# Side-chain changes in a nanobody against an ascorbate-specific PTS system EIIA component

The binder covered a surface of helices and loops on the ascorbate-specific PTS system EIIA component from Bifidobacteriaceae. A largely hydrophobic helical face lay beside loops bearing polar side chains and accessible backbone groups. All structures and binding outcomes described here were computed, not measured.

Target sequence: MSYFQPNGMLYVDQVSDWREAVDLVTRPLLDAGTIERGYVDAIKTSIASPGGTYIDLGGGVALAHARPESGVVSTSLSVLRVGKPFLLADDEAHPINTMFCLAAKDSNAHIDLMQSLALLLTDSGKLAALNASSNVDELAAALA

Starting nanobody (VHH) sequence: EVQLVESGGGLVQAGGSLRLSCVASGIGTVPLTMAWYRQPPGNERDWVATINLGNTYYADSVKGRFTVSRDNAKNTLYLQMNSLEPEDTATYYCWDSLFEIWGQGTLVTVSS

A model of the two together, with the target as the first chain:
């Protein structure tokens, strides 16, 4: 995956709630200037809205994204692995242990990122390695 | 180009069954999260069911009667609708969360 930002792979033992997870996963993109604050705000608004938990992709993985006009500057990707699962939108039906933040500027970049994510999540060995990762080095190895 | 095409709608009597299909084309990989919505005549689009990597979710109004499933080899999403009621009358739409696209819909009419 060629779009990961420097320091864009994060591990924490736990978060206080899903809003903290969004803040953490978007931070490397904000720092790199590849997204604006409006994009972070749009993601949070979308998740808090009725039906916003459909970003739960299964396997403990969620995809934080919003419309690119909300503040995507350039195509970028980050990931947060959380040791203790958190509840997306405080909904007990949606435990999450890994959140990707995807910012796609154009259709080709969007397709590339979606294909890479789909291959990862449908590869049982890679998904198992992701779910077993407990630090940034293991997370990076699971995503290689 | 990613497209979703629904089929399987039609006229059915109350208590009957229908199976809807949604074929995803132009996707170079397996769809991850997909959903069914419905729009009753003169009303807004309502969520019906969602399937992701390992879970299915249902609106309370359809639990126990509807089953969402998919065949990843065929890139096809299904909705099995049993014990249909007149209140299930709607245009049913397939939706893909990753590409945020809709199908054109398939009409289901349930008569008394």
């Amino acid at each position: 995956m060629s779009y990961f930002q420097p320091n864009g792979m994060l591990y924490v033992d736990q978060v206080s709630d899903w809003r903290e997870a969004v803040d953490l996963v978007t931070r490397p993109l904000l720092d790199a200037g590849t997204i604006e604050r409006g994009y972070v705000d749009a993601i949070k608004t979308s998740i808090a809205s009725p039906g916003g938990t459909y970003i739960d992709l299964g396997g403990g993985v969620a995809l934080a994204h919003a419309r690119p006009e909300s503040g995507v500057v350039s195509t970028s990707l980050s990931v947060l692995r959380v040791g203790k699962p958190f509840l997306l939108a405080d909904d007990e039906a949606h435990p999450i242990n890994t959140m990707f933040c995807l910012a796609a500027k154009d259709s080709n970049a969007h397709i590339d990122l979606m294909q890479s994510l789909a291959l990862l999540l449908t590869d049982s060995g890679k998904l198992a390695a992701l779910n077993a990762s407990s630090n940034v080095d293991e997370l990076a190895a699971a995503l290689a | 180009e990613v497209q979703l095409v629904e089929s399987g709608g039609g006229l059915v009597q109350a208590g009957g069954s229908l199976r809807l299909s949604c074929v995803a084309s132009g996707i170079g990989t397996v769809p991850l999260t997909m959903a069914w919505y419905r729009q009753p005549p003169g009303n807004e689009r309502d969520w019906v069911a969602t399937i992701n990597l390992g879970n299915t979710y249902y609106a309370d109004s359809v639990k126990g009667r509807f089953t969402v499933s998919r065949d990843n080899a065929k890139n096809t999403l299904y909705l099995q609708m049993n014990s249909l009621e007149p209140e299930d009358t709607a245009t049913y739409y397939c939706w893909d969360s990753l590409f945020e696209i809709w199908g054109q819909g398939t009409l289901v009419t349930v008569s008394s």

Residues are numbered sequentially along each chain, without an antibody numbering scheme. Each variant was built from and compared with the baseline, the best design up to that point.

## 1. F99V

With F99V in CDR3, the modelled interface was essentially unchanged, and the baseline was kept. Phenylalanine had packed against target I111, whereas the smaller valine made no persistent contact. That aromatic packing therefore appeared dispensable.

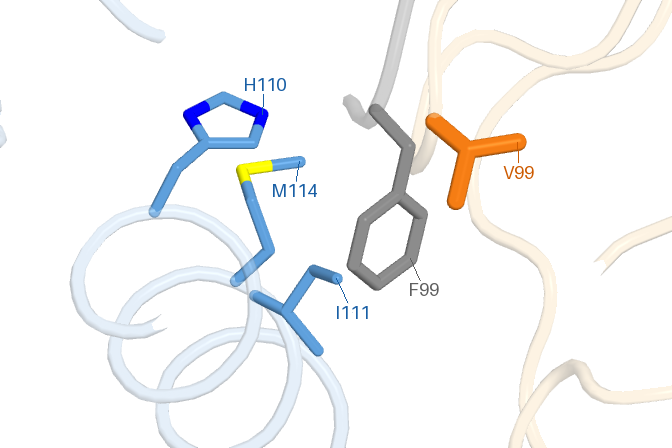
F99V beside target H110, I111 and M114, with the old side chain in gray, the new in orange and target residues in blue. The close-ups each come from a single predicted structure, whose polar contacts are dashed; a bond that most other predictions lack is treated as absent in the text.

## 2. L98M

L98M in CDR3 improved the modelled interface and became the baseline. Leucine had packed against target M114 and formed a backbone hydrogen bond to target H110. Methionine lost that bond but touched both M114 and Q115. Its longer, flexible side chain may have followed the helix surface more closely.

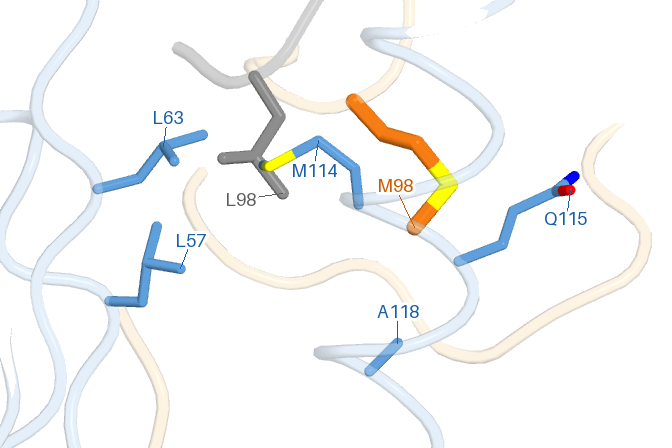
L98M with target L57, L63, M114, Q115 and A118.

## 3. L53G

L53G in CDR2 was expected to reduce affinity sharply. Leucine had packed against target L121 and shared a backbone hydrogen bond with target L57. With glycine, no reliable binding arrangement emerged, plausibly because hydrophobic packing was removed and the loop loosened.

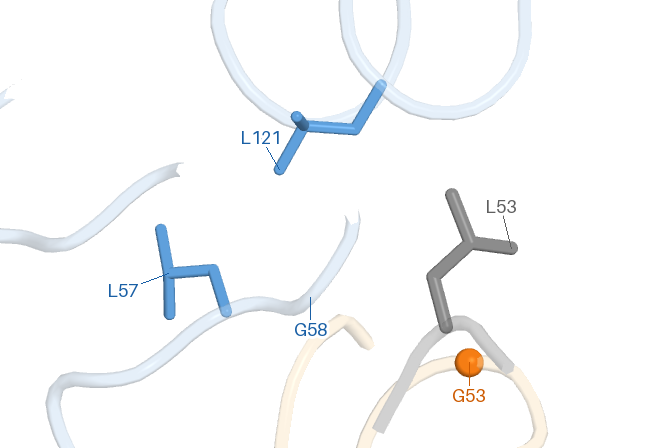
L53G with target L57, G58 and L121.

## 4. L32I+T33I+N52D

The modelled interface deteriorated severely with L32I+T33I+N52D, and the binder could not be placed with confidence. In CDR1, L32 had packed against target M114, L117 and A118, while T33 grazed target Y54, D56 and L57. In CDR2, N52 had hydrogen-bonded to the target D56 backbone and packed against L57. Aspartate lacks the amide donor and might repel D56, but the changes were not separated.

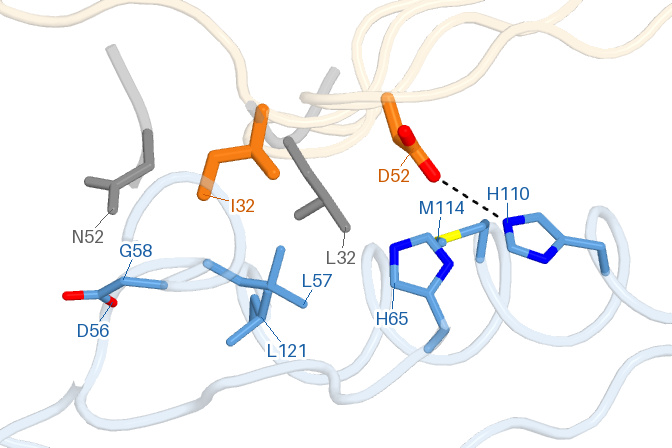
L32I and N52D with target residues including D56, L57, M114 and L121.

## 5. L32R+Y57F+M98L

A large loss of affinity was predicted for L32R+Y57F+M98L. Arginine gave up the packing of L32 on the target helix. In CDR2, phenylalanine still lay against target A93 and H94 but lacked the tyrosine's hydrogen bond to target D56. M98L undid the earlier gain, restoring leucine's former contacts. A new hydrogen bond from binder E100 to target H65 did not compensate, and no single cause could be assigned.

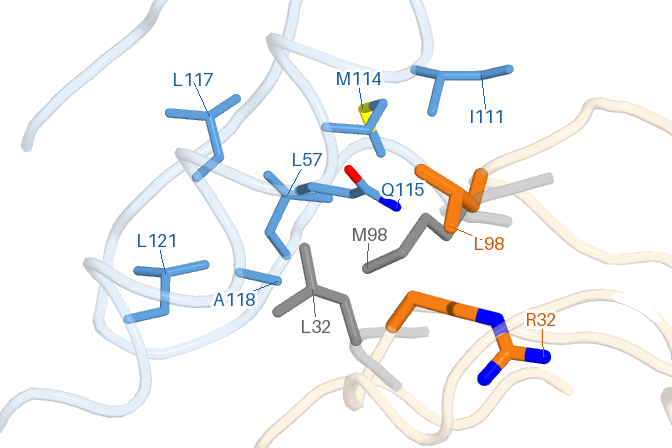
M98L and L32R with target residues including L57, M114, L117 and A118.

## 6. L32H

L32H was expected to enhance affinity and joined L98M in the baseline. Histidine made no lasting contact where leucine had packed against target M114, L117 and A118, and binder L53 lost its backbone bond to target L57. However, binder V30 gained packing on target A118, framework W47 on target P50, and binder M98 on target I111. The benefit was thus probably indirect.

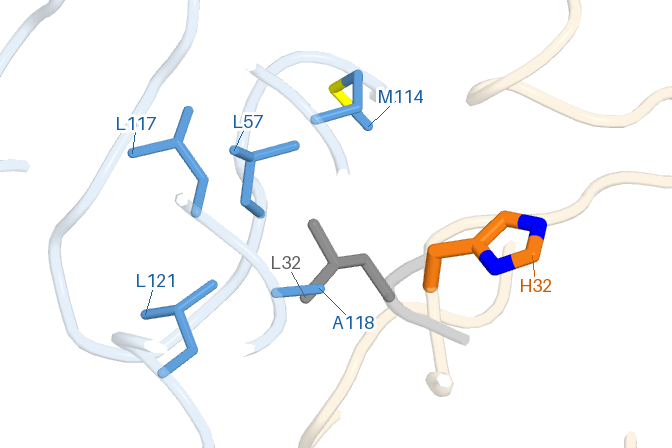
L32H with target L57, M114, L117, A118 and L121.

## 7. S97G

The modelled interface deteriorated with S97G in CDR3. Serine had formed a backbone hydrogen bond to target H110, whereas glycine only brushed H110 and M114. Binder W47, T50 and E100 also lost their packing on target P50, Y54 and H110, respectively. In this setting, added loop flexibility may have unsettled the surrounding contacts.

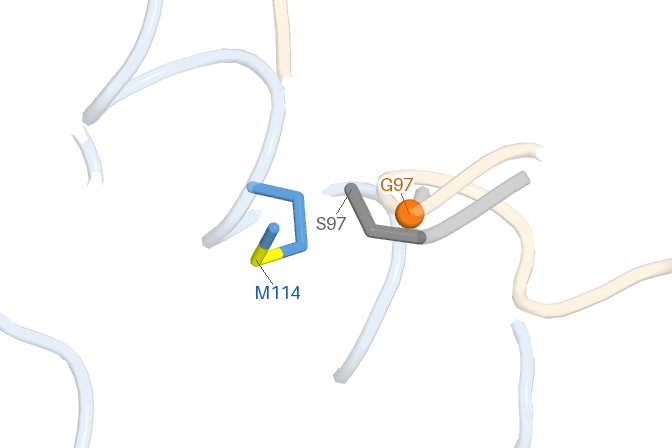
S97G beside target M114.

## 8. T33S

T33S was predicted to reduce affinity greatly. Threonine had made only glancing contact, and serine gained a hydrogen bond to the target Y54 backbone. Yet binder S97 lost its bond to target H110, while binder L53 and M98 lost packing on target T122 and I111. These losses apparently outweighed the new bond.

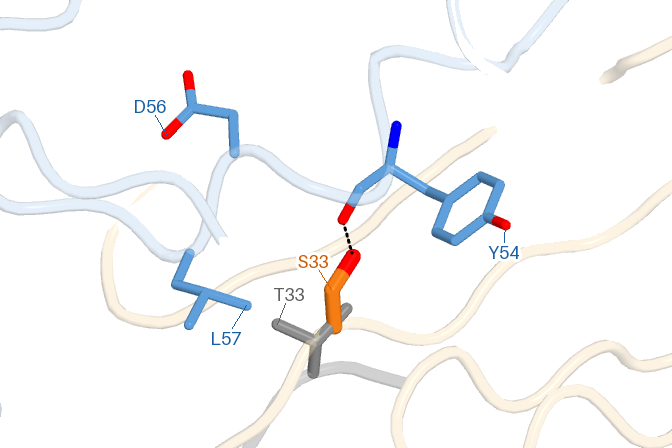
T33S with target Y54, D56 and L57.

## 9. N52R

For N52R, predicted affinity fell steeply and no dependable complex was obtained. Asparagine had hydrogen-bonded to the target D56 backbone while resting against target L57. Arginine can also donate hydrogen bonds, but was probably too long for this close approach.

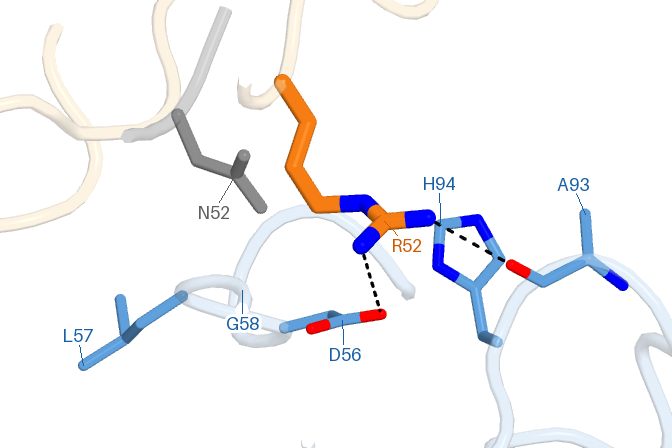
N52R with target D56, L57, G58, A93 and H94.

## 10. L53Y

L53Y made the modelled interface much worse. Like leucine, tyrosine packed against target L121 and T122, and it even recovered the backbone bond to target L57. The contacts did not explain the decline.

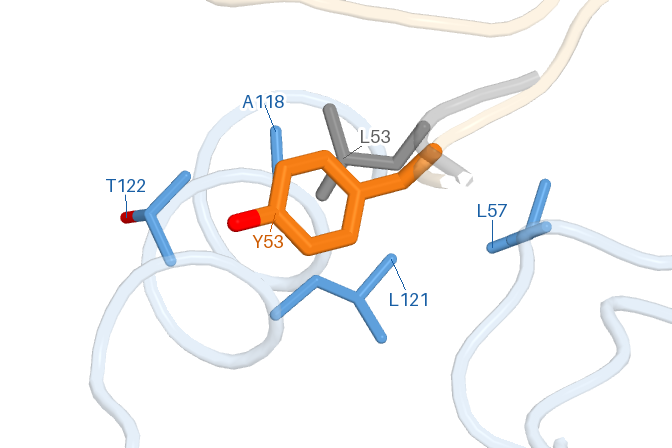
L53Y with target L57, A118, L121 and T122.

## 11. T33I+Y57K+S97Y

T33I+Y57K+S97Y was expected to reduce affinity substantially and left the binder's position uncertain. Isoleucine replaced a lightly contacting threonine, lysine removed the ring that lay on target A93 and H94, and tyrosine replaced the serine bonded to target H110. Crowding or lost aromatic packing could each have contributed.

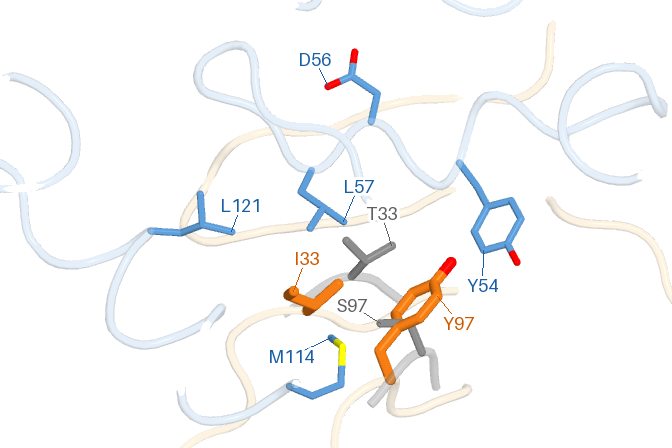
S97Y and T33I with target Y54, D56, L57, M114 and L121.

## 12. L53Y+S97Y+F99W

With L53Y+S97Y+F99W, the modelled interface deteriorated drastically, yielding no trustworthy arrangement. Larger aromatic side chains replaced residues that had contacted target L121 and T122, H110, and I111, respectively. L53Y had already been harmful alone, so the effects of the other changes remained unresolved.

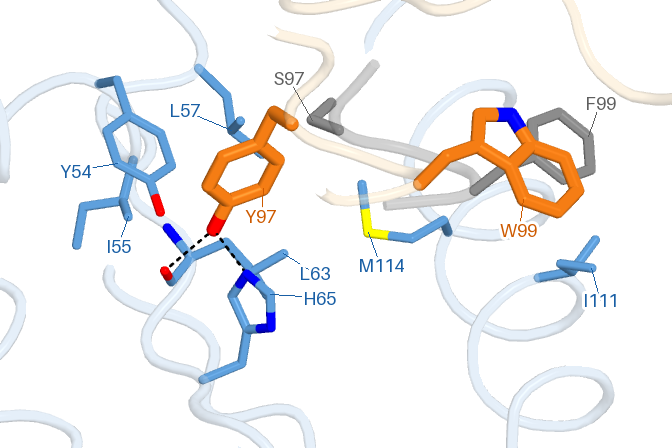
S97Y and F99W with target residues including Y54, H65, I111 and M114.

## 13. E100D

Despite preserving charge, E100D in CDR3 caused a large drop in predicted affinity. Glutamate had hydrogen-bonded to target H65 and packed against target H110, while aspartate held neither contact. One methylene shorter, it probably could not reach.

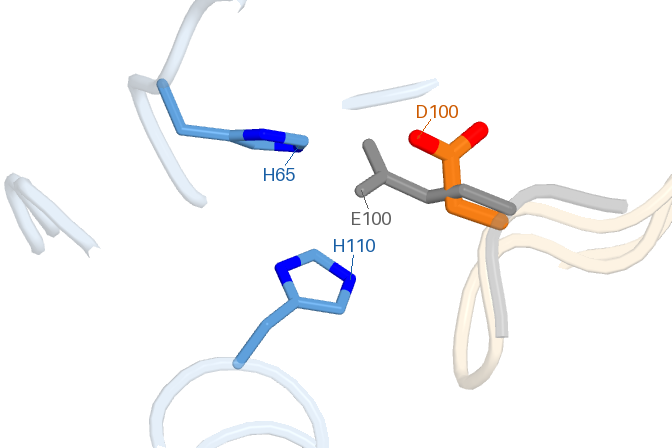
E100D with target H65 and H110.

## 14. H32L+T33S+S97G

The modelled interface improved with H32L+T33S+S97G, which became the baseline. The binder shifted on the target. Restored L32 packed against target L57, M114, L117 and A118, S33 hydrogen-bonded to the target Y54 backbone, and the G97 backbone bonded to target H65, replacing serine's bond to H110.

Binder G28 gained a backbone bond to target Q115, and binder T29 packed against M114 and Q115. Binder V30, L53 and M98 lost contact with target A118, T122 and I111, respectively. T33S and S97G had each been unfavorable alongside H32, suggesting that their value depended on the combination and its altered orientation.

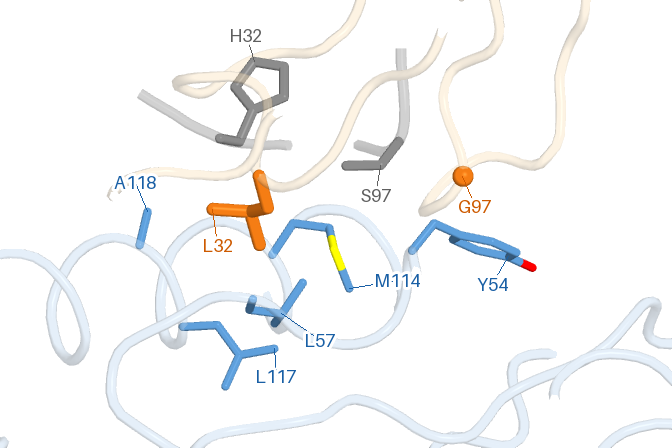
H32L and S97G with target Y54, L57, M114, L117 and A118.

## 15. I27T+L32Y+G97S

I27T+L32Y+G97S was expected to reduce affinity markedly. In CDR1, threonine lost isoleucine's faint contact with target I111, tyrosine lost leucine's hydrophobic packing, and G28 and T29 released the target helix. S97 packed against target Y54 and bonded to its backbone, replacing glycine's bond to H65, while binder L53 regained its bond to target L57. Disengagement of CDR1 was a plausible cause, though no change was isolated.

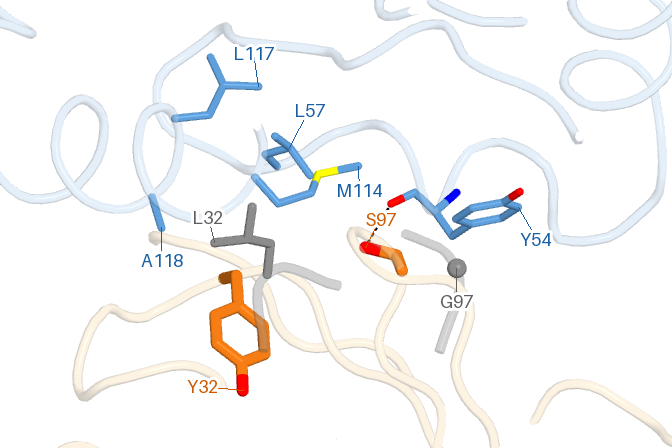
L32Y and G97S with target Y54, L57, M114, L117 and A118.

## 16. F99L

F99L improved the modelled interface and was retained. Phenylalanine had packed against target H110, I111 and M114, whereas leucine only skimmed H110 and I111. Binder M98 gained packing on target I55, although binder G28, T29 and E100 lost contacts with target Q115, M114 and A66, respectively. The smaller residue may have let M98 settle deeper, a benefit not evident with valine in the starting design, which lacked that methionine.

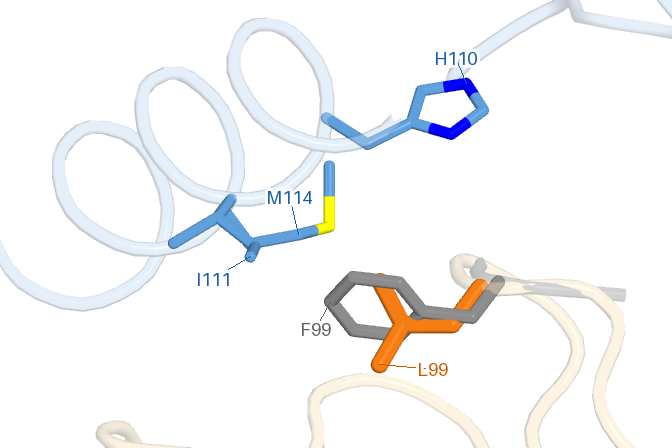
F99L with target H110, I111 and M114.

## Final design and target preferences

The best design carried T33S+S97G+L98M+F99L. Its interface was modelled with confidence and was greatly improved over the start.

Final sequence: EVQLVESGGGLVQAGGSLRLSCVASGIGTVPLSMAWYRQPPGNERDWVATINLGNTYYADSVKGRFTVSRDNAKNTLYLQMNSLEPEDTATYYCWDGMLEIWGQGTLVTVSS

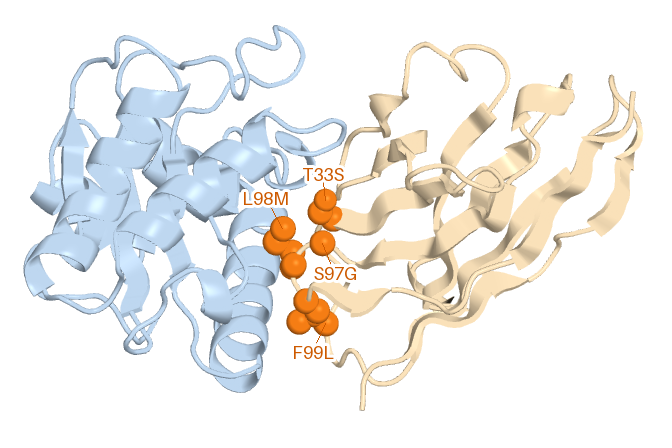
The final complex, with the target pale blue, the binder pale orange and side chains differing from the start as orange spheres.

The predictions favored aliphatic side chains against the target's hydrophobic surface. Binder M98 lay against target Y54, I55, L57, L63 and M114, binder L32 against L57, M114, L117 and A118, and binder L53 against L121. Binder W47, W95 and Y57 supplied aromatic packing on target P50 and G51, Y54, and A93 and H94, respectively.

Polar positions favored side chains of suitable reach: binder N52 for the target D56 backbone, and binder E100 for a hydrogen bond to target H65 and a salt bridge with R67. Small binder residues S33 and G97 were favored together with L32, and leucine outperformed phenylalanine at position 99.

The predictions argued against glycine or tyrosine at binder position 53, arginine at 52, aspartate at 100, and either T33S or S97G alone alongside H32. Bulkier residues at 33 and 97 also appeared unfavorable, although they were tested only in combinations.